User: The target is a DUF3990 domain-containing protein from uncultured Fibrobacter sp.

Target sequence: MGERSLILYHGTDSKILTPDLTKCNAYRDFGRAFYLSYNKGLARNWAEKKNRTQAKVNGYGLVLNNVEDGCLKIKRFKADEKWAKFVYENRTKEGYVRPDYDIVIGPIADNTLQDWFNKLDEEGLSFSAIAPKIRYEKFKDNQFAFCSSRAIKLLKWVACQ

Starting minibinder: MSEAYLRFLSSEELEVLFGAFARGNRKKAEALFDKFDRLERSGRISPAVVEREFEAFAREVRN

Folding the sequences together gives this model.
Amino acid sequence: MGERSLILYHGTDSKILTPDLTKCNAYRDFGRAFYLSYNKGLARNWAEKKNRTQAKVNGYGLVLNNVEDGCLKIKRFKADEKWAKFVYENRTKEGYVRPDYDIVIGPIADNTLQDWFNKLDEEGLSFSAIAPKIRYEKFKDNQFAFCSSRAIKLLKWVACQ
Amino acid sequence: MSEAYLRFLSSEELEVLFGAFARGNRKKAEALFDKFDRLERSGRISPAVVEREFEAFAREVRN
């Protein structure tokens, strides 16, 4: 039986043969992680937002033989209050310690999210009320945050475009 | 590295397939791959066939 894999994409301004978590921004939706998507167009959109003239889409084969929950801690979110709270904590709370997840999968937050977080803080809005407001509507695809070196090791670089 | 027929699946469907490997439905997911391989070899792979077979698989792993 051959080894199965799926292809995930990361859009940025450079070729990245080996992702390095120490170079990743800590204040992202799901915290410090290497962010990927099955949607190549989404990855290209991210790359173009970062640098239109240097936009690159890296492709990775995700090896499926060691992704079982007993091997990895995988957290899944839907676009609800728990997701919104997690995004809030990771993006705004200095010193927040994320649970020890290997991979987090969930909705992308919109770039207007800070306005809604400000309203939550100042006006007492609930996370359930702001969750639909902060969801990125252009691409409803989930993002995959690879949070640990163990998770990164499942990614095998394939190509850059 | 990745089978060509996977291009017919949406991001949501690919996530379900990933989840089957992650949450103890590996045998069913591998059986789906094997079925798609057979259909491809016989020239019967198409977007419609992939969608129908995937929907049946998805219902099975949801239960």

Advisor: Every structure here, and every gain, loss or lack of change in binding, is computed rather than measured.

User: Round 1 is F21E/A22G/F33I. Binder F21 rests on target R4 and L64, A22 touches target V67 and hydrogen-bonds to the target's D69 backbone, and F33 lies against target R4. How does the variant bind compared with the starting template?

Advisor: It is predicted to bind far more weakly, with no reliable pose. Lost aromatic packing or a helix loosened by glycine could be responsible.

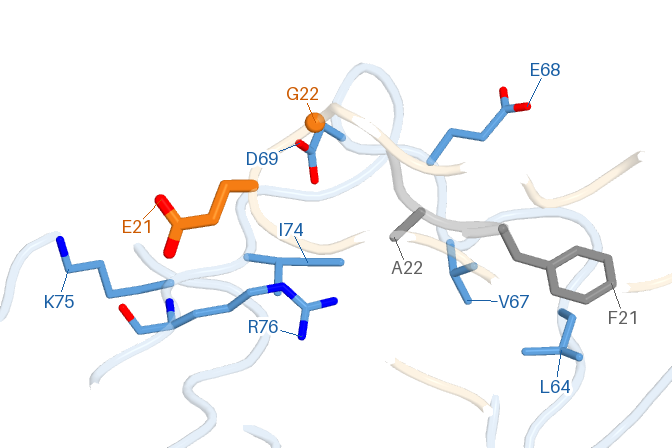
F21E/A22G is overlaid on the template's pose near target L64, V67 and D69, with old side chains gray, new ones orange and target residues blue. These views use one predicted model apiece and draw its polar contacts as dashes; the text follows the consensus of the predictions, so the two can differ.

User: Binder K35 has no steady contact with the target. Would you expect K35A to loosen the hold?

Advisor: Yes, the predicted hold loosens greatly, and the binder's placement becomes uncertain. The contacts don't explain this.

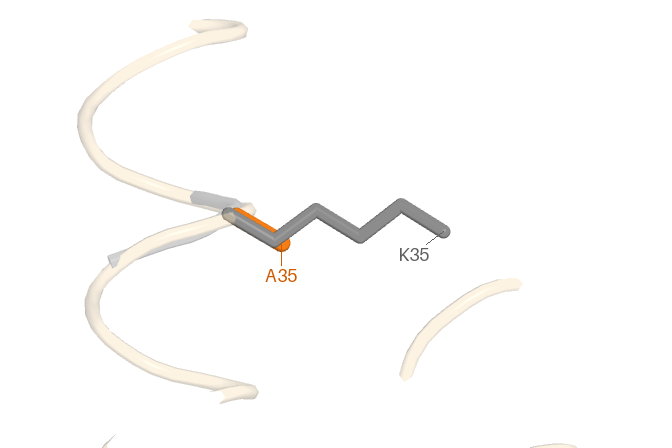
K35A is overlaid on the template's pose, with no target residue close enough to draw.

User: Binder E3 forms a salt bridge with target R4, F21 meets target R4 and L64, and E30 has no regular partner. In which direction does E3F/F21W/E30M push binding?

Advisor: Sharply downward in the prediction, with no dependable pose. Removing a charge pair or crowding position 21 may contribute.

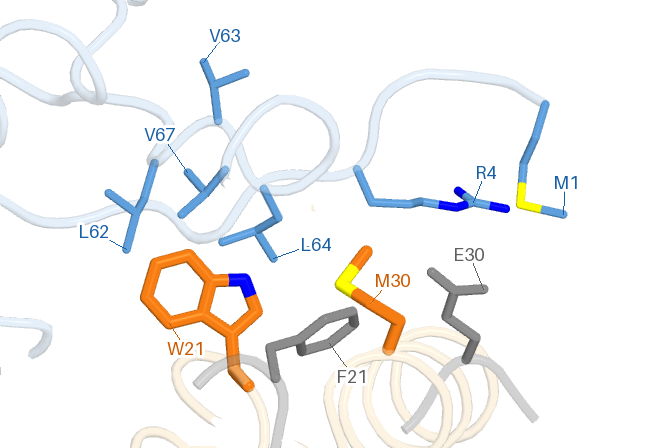
F21W/E30M is shown near target R4, L62, L64 and V67.

User: M1L/E3I/F21W changes binder E3 and F21 again, plus M1, which touches target S5 and makes a backbone hydrogen bond to it. Is binding worse or better?

Advisor: Far worse, as modelled, and no clear pose emerges. Both this round and the previous one remove the acid at 3 and put tryptophan at 21, so either is suspect.

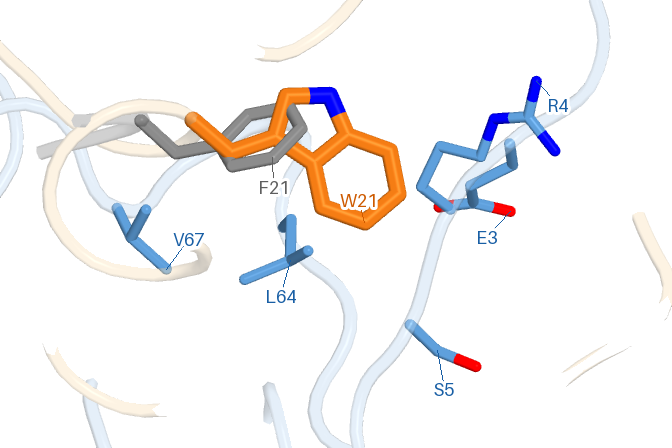
F21W is overlaid on the template's pose beside target R4, L64 and V67.

User: Binder S11 hydrogen-bonds to target D141, while F21 lies on target R4 and L64. Good or bad for binding: S11P/F21Y?

Advisor: Very bad, by prediction, leaving no trustworthy pose. Proline removes the serine hydroxyl and may disturb the second helix, though its effect isn't separated from the tyrosine's.

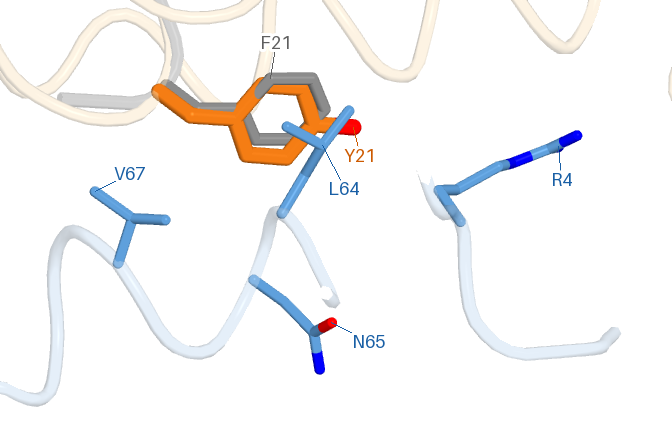
F21Y is shown beside target R4, L64, N65 and V67.

User: S11P/E15R/L17F replaces that serine too. Binder E15 pairs with target R76, hydrogen-bonds to target N142 and contacts target I105 and F144; binder L17 grazes target L6. Would this raise or lower binding?

Advisor: Lower it greatly, the predictions say, with no settled pose. Arginine at 15 would face the positive target R76, so repulsion is plausible, although the proline is also present.

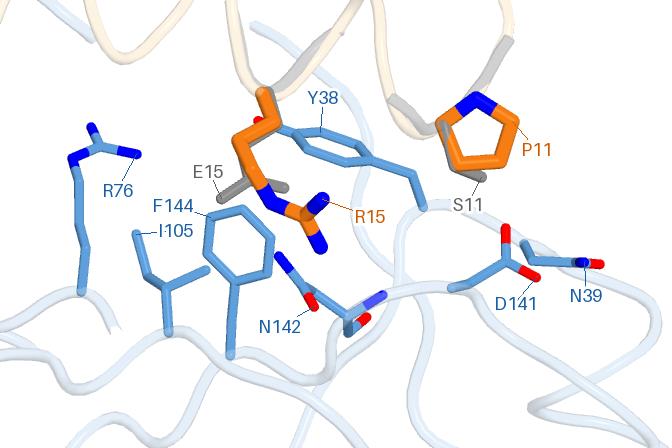
S11P/E15R is overlaid on the template's pose near target R76, D141 and N142.

User: Binder Y5 only brushes target R4, and E30 has no stable contact. How does the Y5F/E30N variant bind compared with the template?

Advisor: Much more weakly, according to the prediction, and it cannot be placed reliably. Such sparse contacts offer no explanation.

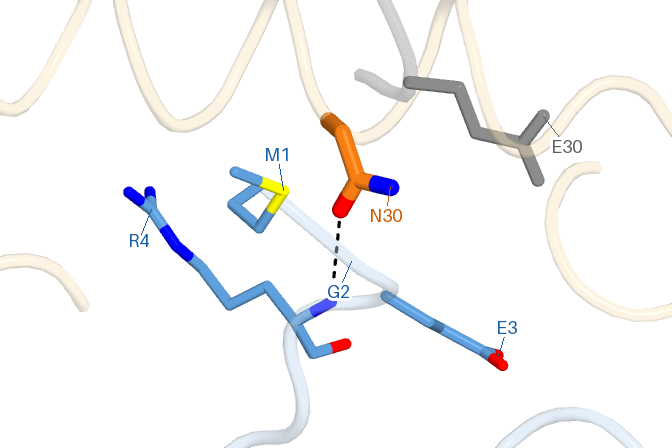
E30N is shown near target M1, G2, E3 and R4.

User: Binder F18 nestles among target L62, L64, V67, I74, R76, I105 and F144, whereas binder E30 lacks a partner. Would F18Y/E30V loosen the hold?

Advisor: Yes, the modelled hold loosens severely, without a credible pose. Burying a hydroxyl in this largely hydrophobic pocket is probably costly, though E30V may also matter.

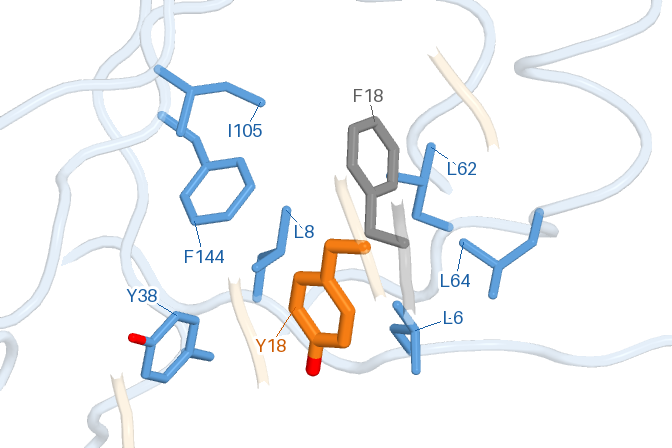
F18Y is shown among target L62, L64, I105 and F144.

User: S2E/F18Y changes the same pocket residue along with binder S2, which touches target I7. Which way does it push binding?

Advisor: Steeply downward in the prediction, again with an unresolved pose. F18Y accompanies a large loss with different companions, suggesting that the pocket prefers a wholly nonpolar ring.

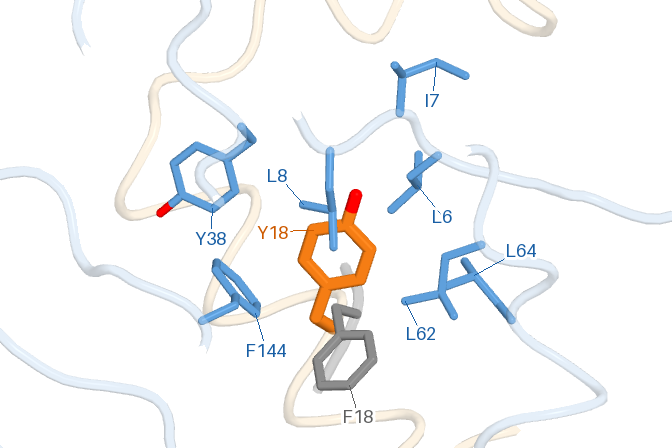
F18Y is shown with target L6, Y38, L62, L64 and F144.

User: Binder M1 contacts target S5, F21 covers target R4 and L64, and F33 also leans on target R4. Is binding worse or better with M1N/F21S/F33W?

Advisor: Predicted binding is far worse, with no convincing pose. Serine may leave target L64 uncovered, and tryptophan may be too bulky at 33.

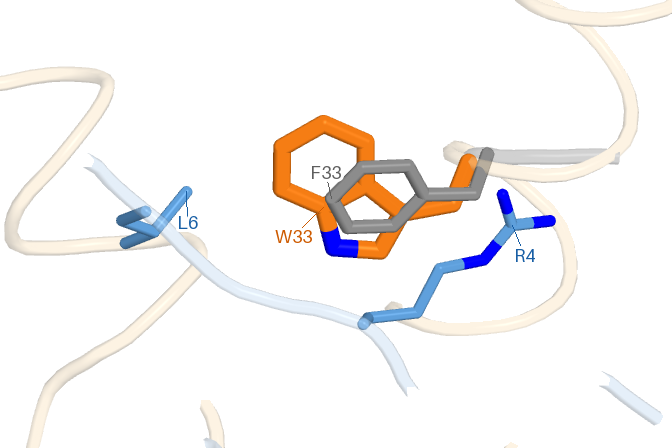
F33W is overlaid on the template's pose beside target R4 and L6.

User: Binder L6 skims target S5 and L6, binder R7 has no lasting contact, and F21 sits on target R4 and L64. Good or bad for binding: L6Q/R7K/F21Y?

Advisor: Good, by prediction, and this becomes the template. Binder Q6 lies against target L6 and I7 and hydrogen-bonds to the latter's backbone. Binder K7 stays unengaged, and Y21 contacts target L64 and V67. Binder A22, G24 and R26 gain hydrogen bonds to target G70, D69 and V67 respectively, while R26 loses its salt bridge to target E68.

Glutamine's amide can bond to an exposed strand backbone as leucine's side chain cannot. That may anchor the first helix, but no substitution is tested alone here.

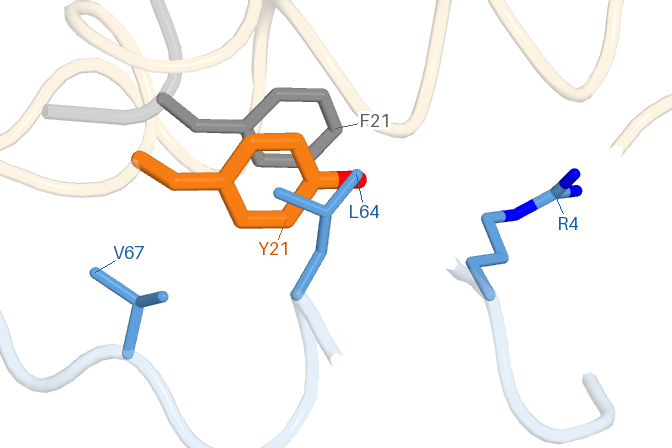
F21Y is shown against target R4, L64 and V67.

User: Binder S11 now touches target Y38 as well as hydrogen-bonding to target D141. Would S11R raise or lower binding?

Advisor: It is expected to lower it greatly, leaving the pose undetermined. Despite the nearby target acid, arginine seems unable to replace serine, perhaps because the space suits only a short hydrogen-bonding group.

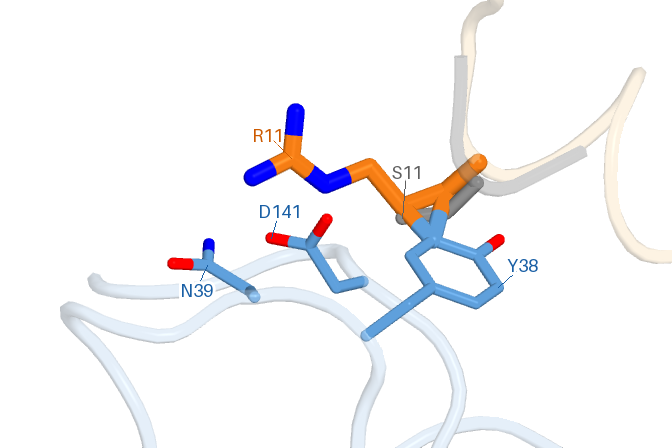
S11R is shown near target Y38, N39 and D141.

User: Binder G19 scarcely reaches target R76. How does the G19L variant bind compared with the template?

Advisor: More tightly, as computed, so G19L is carried forward. Binder L19 rests against target I74 and R76, and binder R23 gains a hydrogen bond to the target's I74 backbone. Leucine probably fills vacant space against the strand and may also steady the second helix.

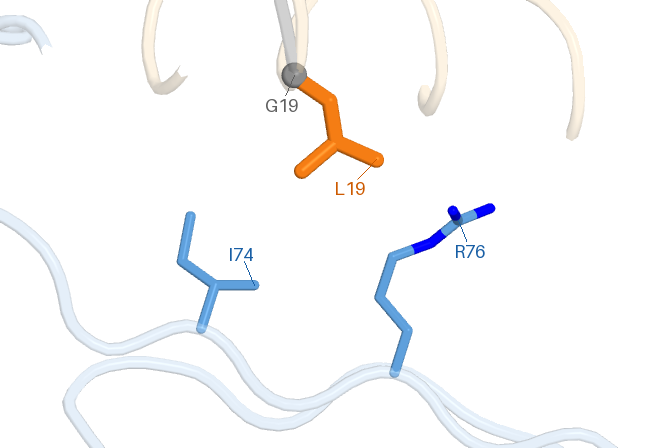
G19L is shown beside target I74 and R76.

User: Binder Q6 contacts target L6 and bonds to the target's I7 backbone, while binder D37 forms a salt bridge with target R4. Would Q6D/D37S loosen the hold?

Advisor: Yes, drastically in the prediction, with no reliable placement. Aspartate is shorter than glutamine and lacks its hydrogen-bond donor, and serine cannot form the salt bridge. Either change could account for the loss.

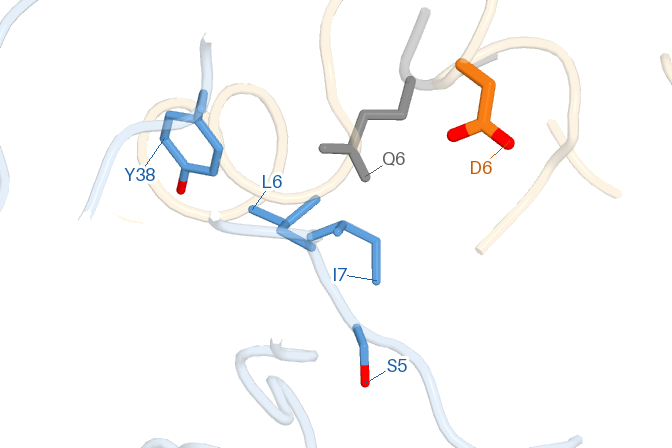
Q6D is overlaid on the template's pose near target S5, L6, I7 and Y38.

User: Binder E30 now grazes target R4, while binder R38 and E60 make no consistent contact. In which direction does E30N/R38E/E60R push binding?

Advisor: Nowhere much; predicted binding stays about level and the template is retained. Binder N30 still grazes target R4, and the other two remain off the interface, which probably explains the tolerance.

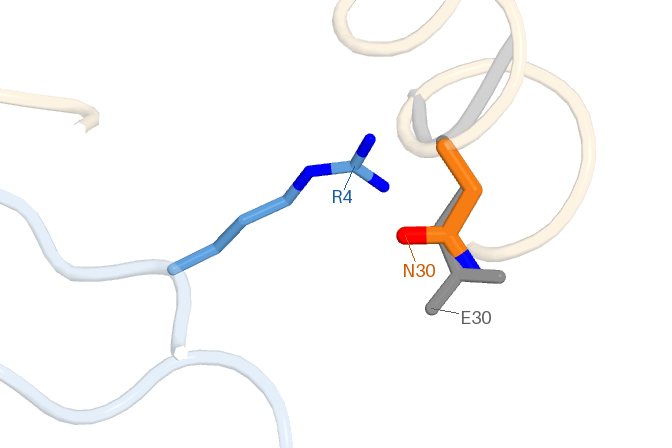
E30N is shown near target R4.

User: Binder Y21 lies against target L64 and V67, and binder I45 sits in a loop without steady target contact. Is binding worse or better with Y21F/I45L?

Advisor: Better, as modelled, and both substitutions enter the template. F21 keeps the same partners and L45 has none. Binder E15, F18 and L19 gain packing against target R76, L64 and I105 respectively, while binder S11, F18 and L19 lose it with target Y38, V67 and R76. Dropping the hydroxyl may let the helix settle better on this nonpolar surface, though I45L could contribute indirectly.

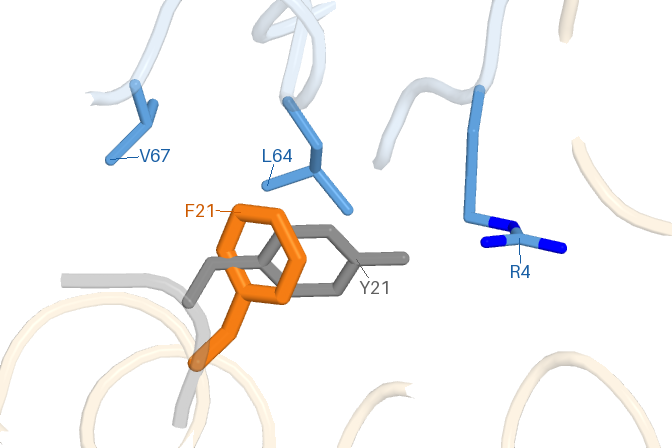
Y21F is shown beside target R4, L64 and V67.

User: Binder F21 now covers target L64 and V67, and E30 has no steady partner. Good or bad for binding: F21Y/E30N?

Advisor: Bad, in the prediction. Y21 keeps those contacts and N30 brushes target R4. Binder L19 shifts from target I105 to R76, while binder F18 and R23 lose packing against target L64 and I74 respectively. This partly reverses the previous rearrangement, and E30N appears in an earlier neutral round, so tyrosine is the likelier cause.

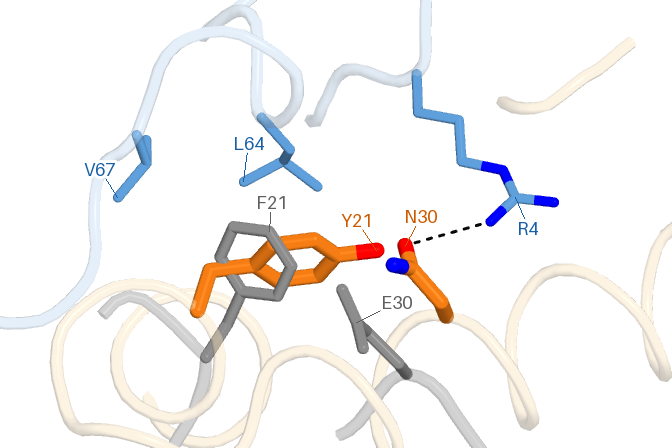
F21Y/E30N is shown with target R4, L64 and V67.

User: Binder E3 rests on target R4 and hydrogen-bonds to the target's S5 backbone, F21 meets target L64 and V67, and binder K27 has no regular contact. Would E3Y/F21Y/K27R raise or lower binding?

Advisor: Lower it, the predictions suggest. Y3 trades its predecessor's contacts for target I7, Y21 keeps the same partners, and R27 stays free. Binder F18, L19 and R23 lose the same packing as in the previous round. F18 picks up target V67, L19 picks up target R76, and R23 comes close to that arginine's like charge. The recurring shift points toward Y21, although the lost hydrogen bond may also count.

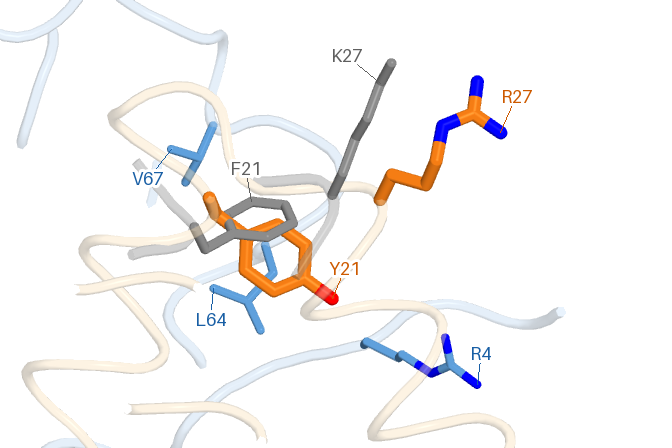
F21Y/K27R is shown near target R4, L64 and V67.

User: E3Y alone replaces the binder glutamate that contacts target R4 and S5. How does this variant bind compared with the template?

Advisor: It is predicted to bind far more weakly. Y3 touches target S5 without the hydrogen bond, binder F33 gains contact with target L6, and binder L19 loses target I105. Glutamate probably suits this spot because it can bond to the backbone while offering a negative charge near target R4. The contacts don't explain why E3Y costs more alone than in combination.

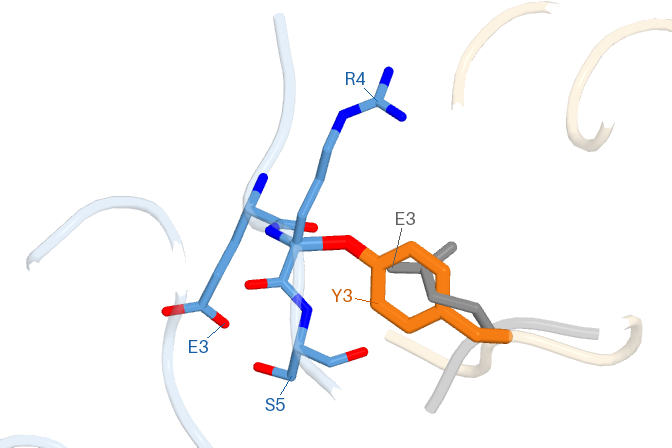
E3Y is shown beside target E3, R4 and S5.

User: Which design comes out best, and what does this target want from a binder?

Advisor: The best carries L6Q/R7K/G19L/I45L, with position 21 back to phenylalanine. It is predicted to bind far better than the start, with a confidently modelled interface.

Final sequence: MSEAYQKFLSSEELEVLFLAFARGNRKKAEALFDKFDRLERSGRLSPAVVEREFEAFAREVRN

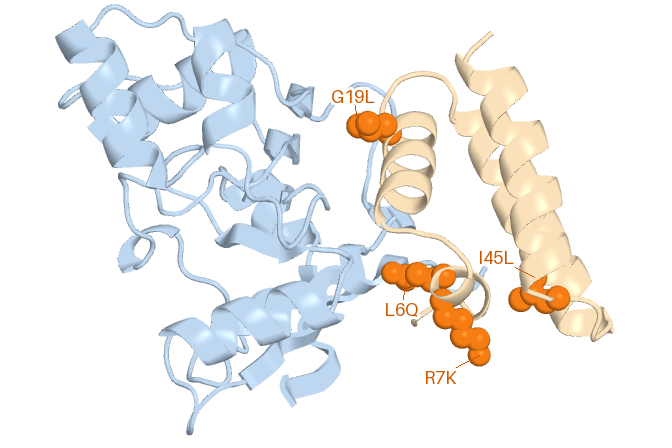
The whole final complex shows the target in pale blue and the binder in pale orange, with side chains that differ from the start as orange spheres.

The predictions favor a nonpolar face on the binder's second helix: F18 against target L62, L64, I74 and I103, L19 against target I74 and I105, and F21 against target L64 and V67. Leucine at 19 is the only gain traced to a single substitution.

Around that face, they favor well-fitted polar groups: glutamate at 3 and glutamine at 6 for the backbone of target S5 and I7, a small serine at 11 for target D141, and glutamate at 15 for target R76 and N142. Binder D34 and D37 pair with target R4, which binder F33 also covers. Binder positions 22 to 24 and 26 add hydrogen bonds in and beside the target loop containing D69.

The predictions argue most directly against tyrosine at 3, arginine at 11 and, in the starting design, alanine at 35, despite its lack of contacts. Combined substitutions also cast doubt on tyrosine at 18, the tested alternatives to phenylalanine at 21, proline at 11, aspartate at 6, and removing the acids at 15 and 37.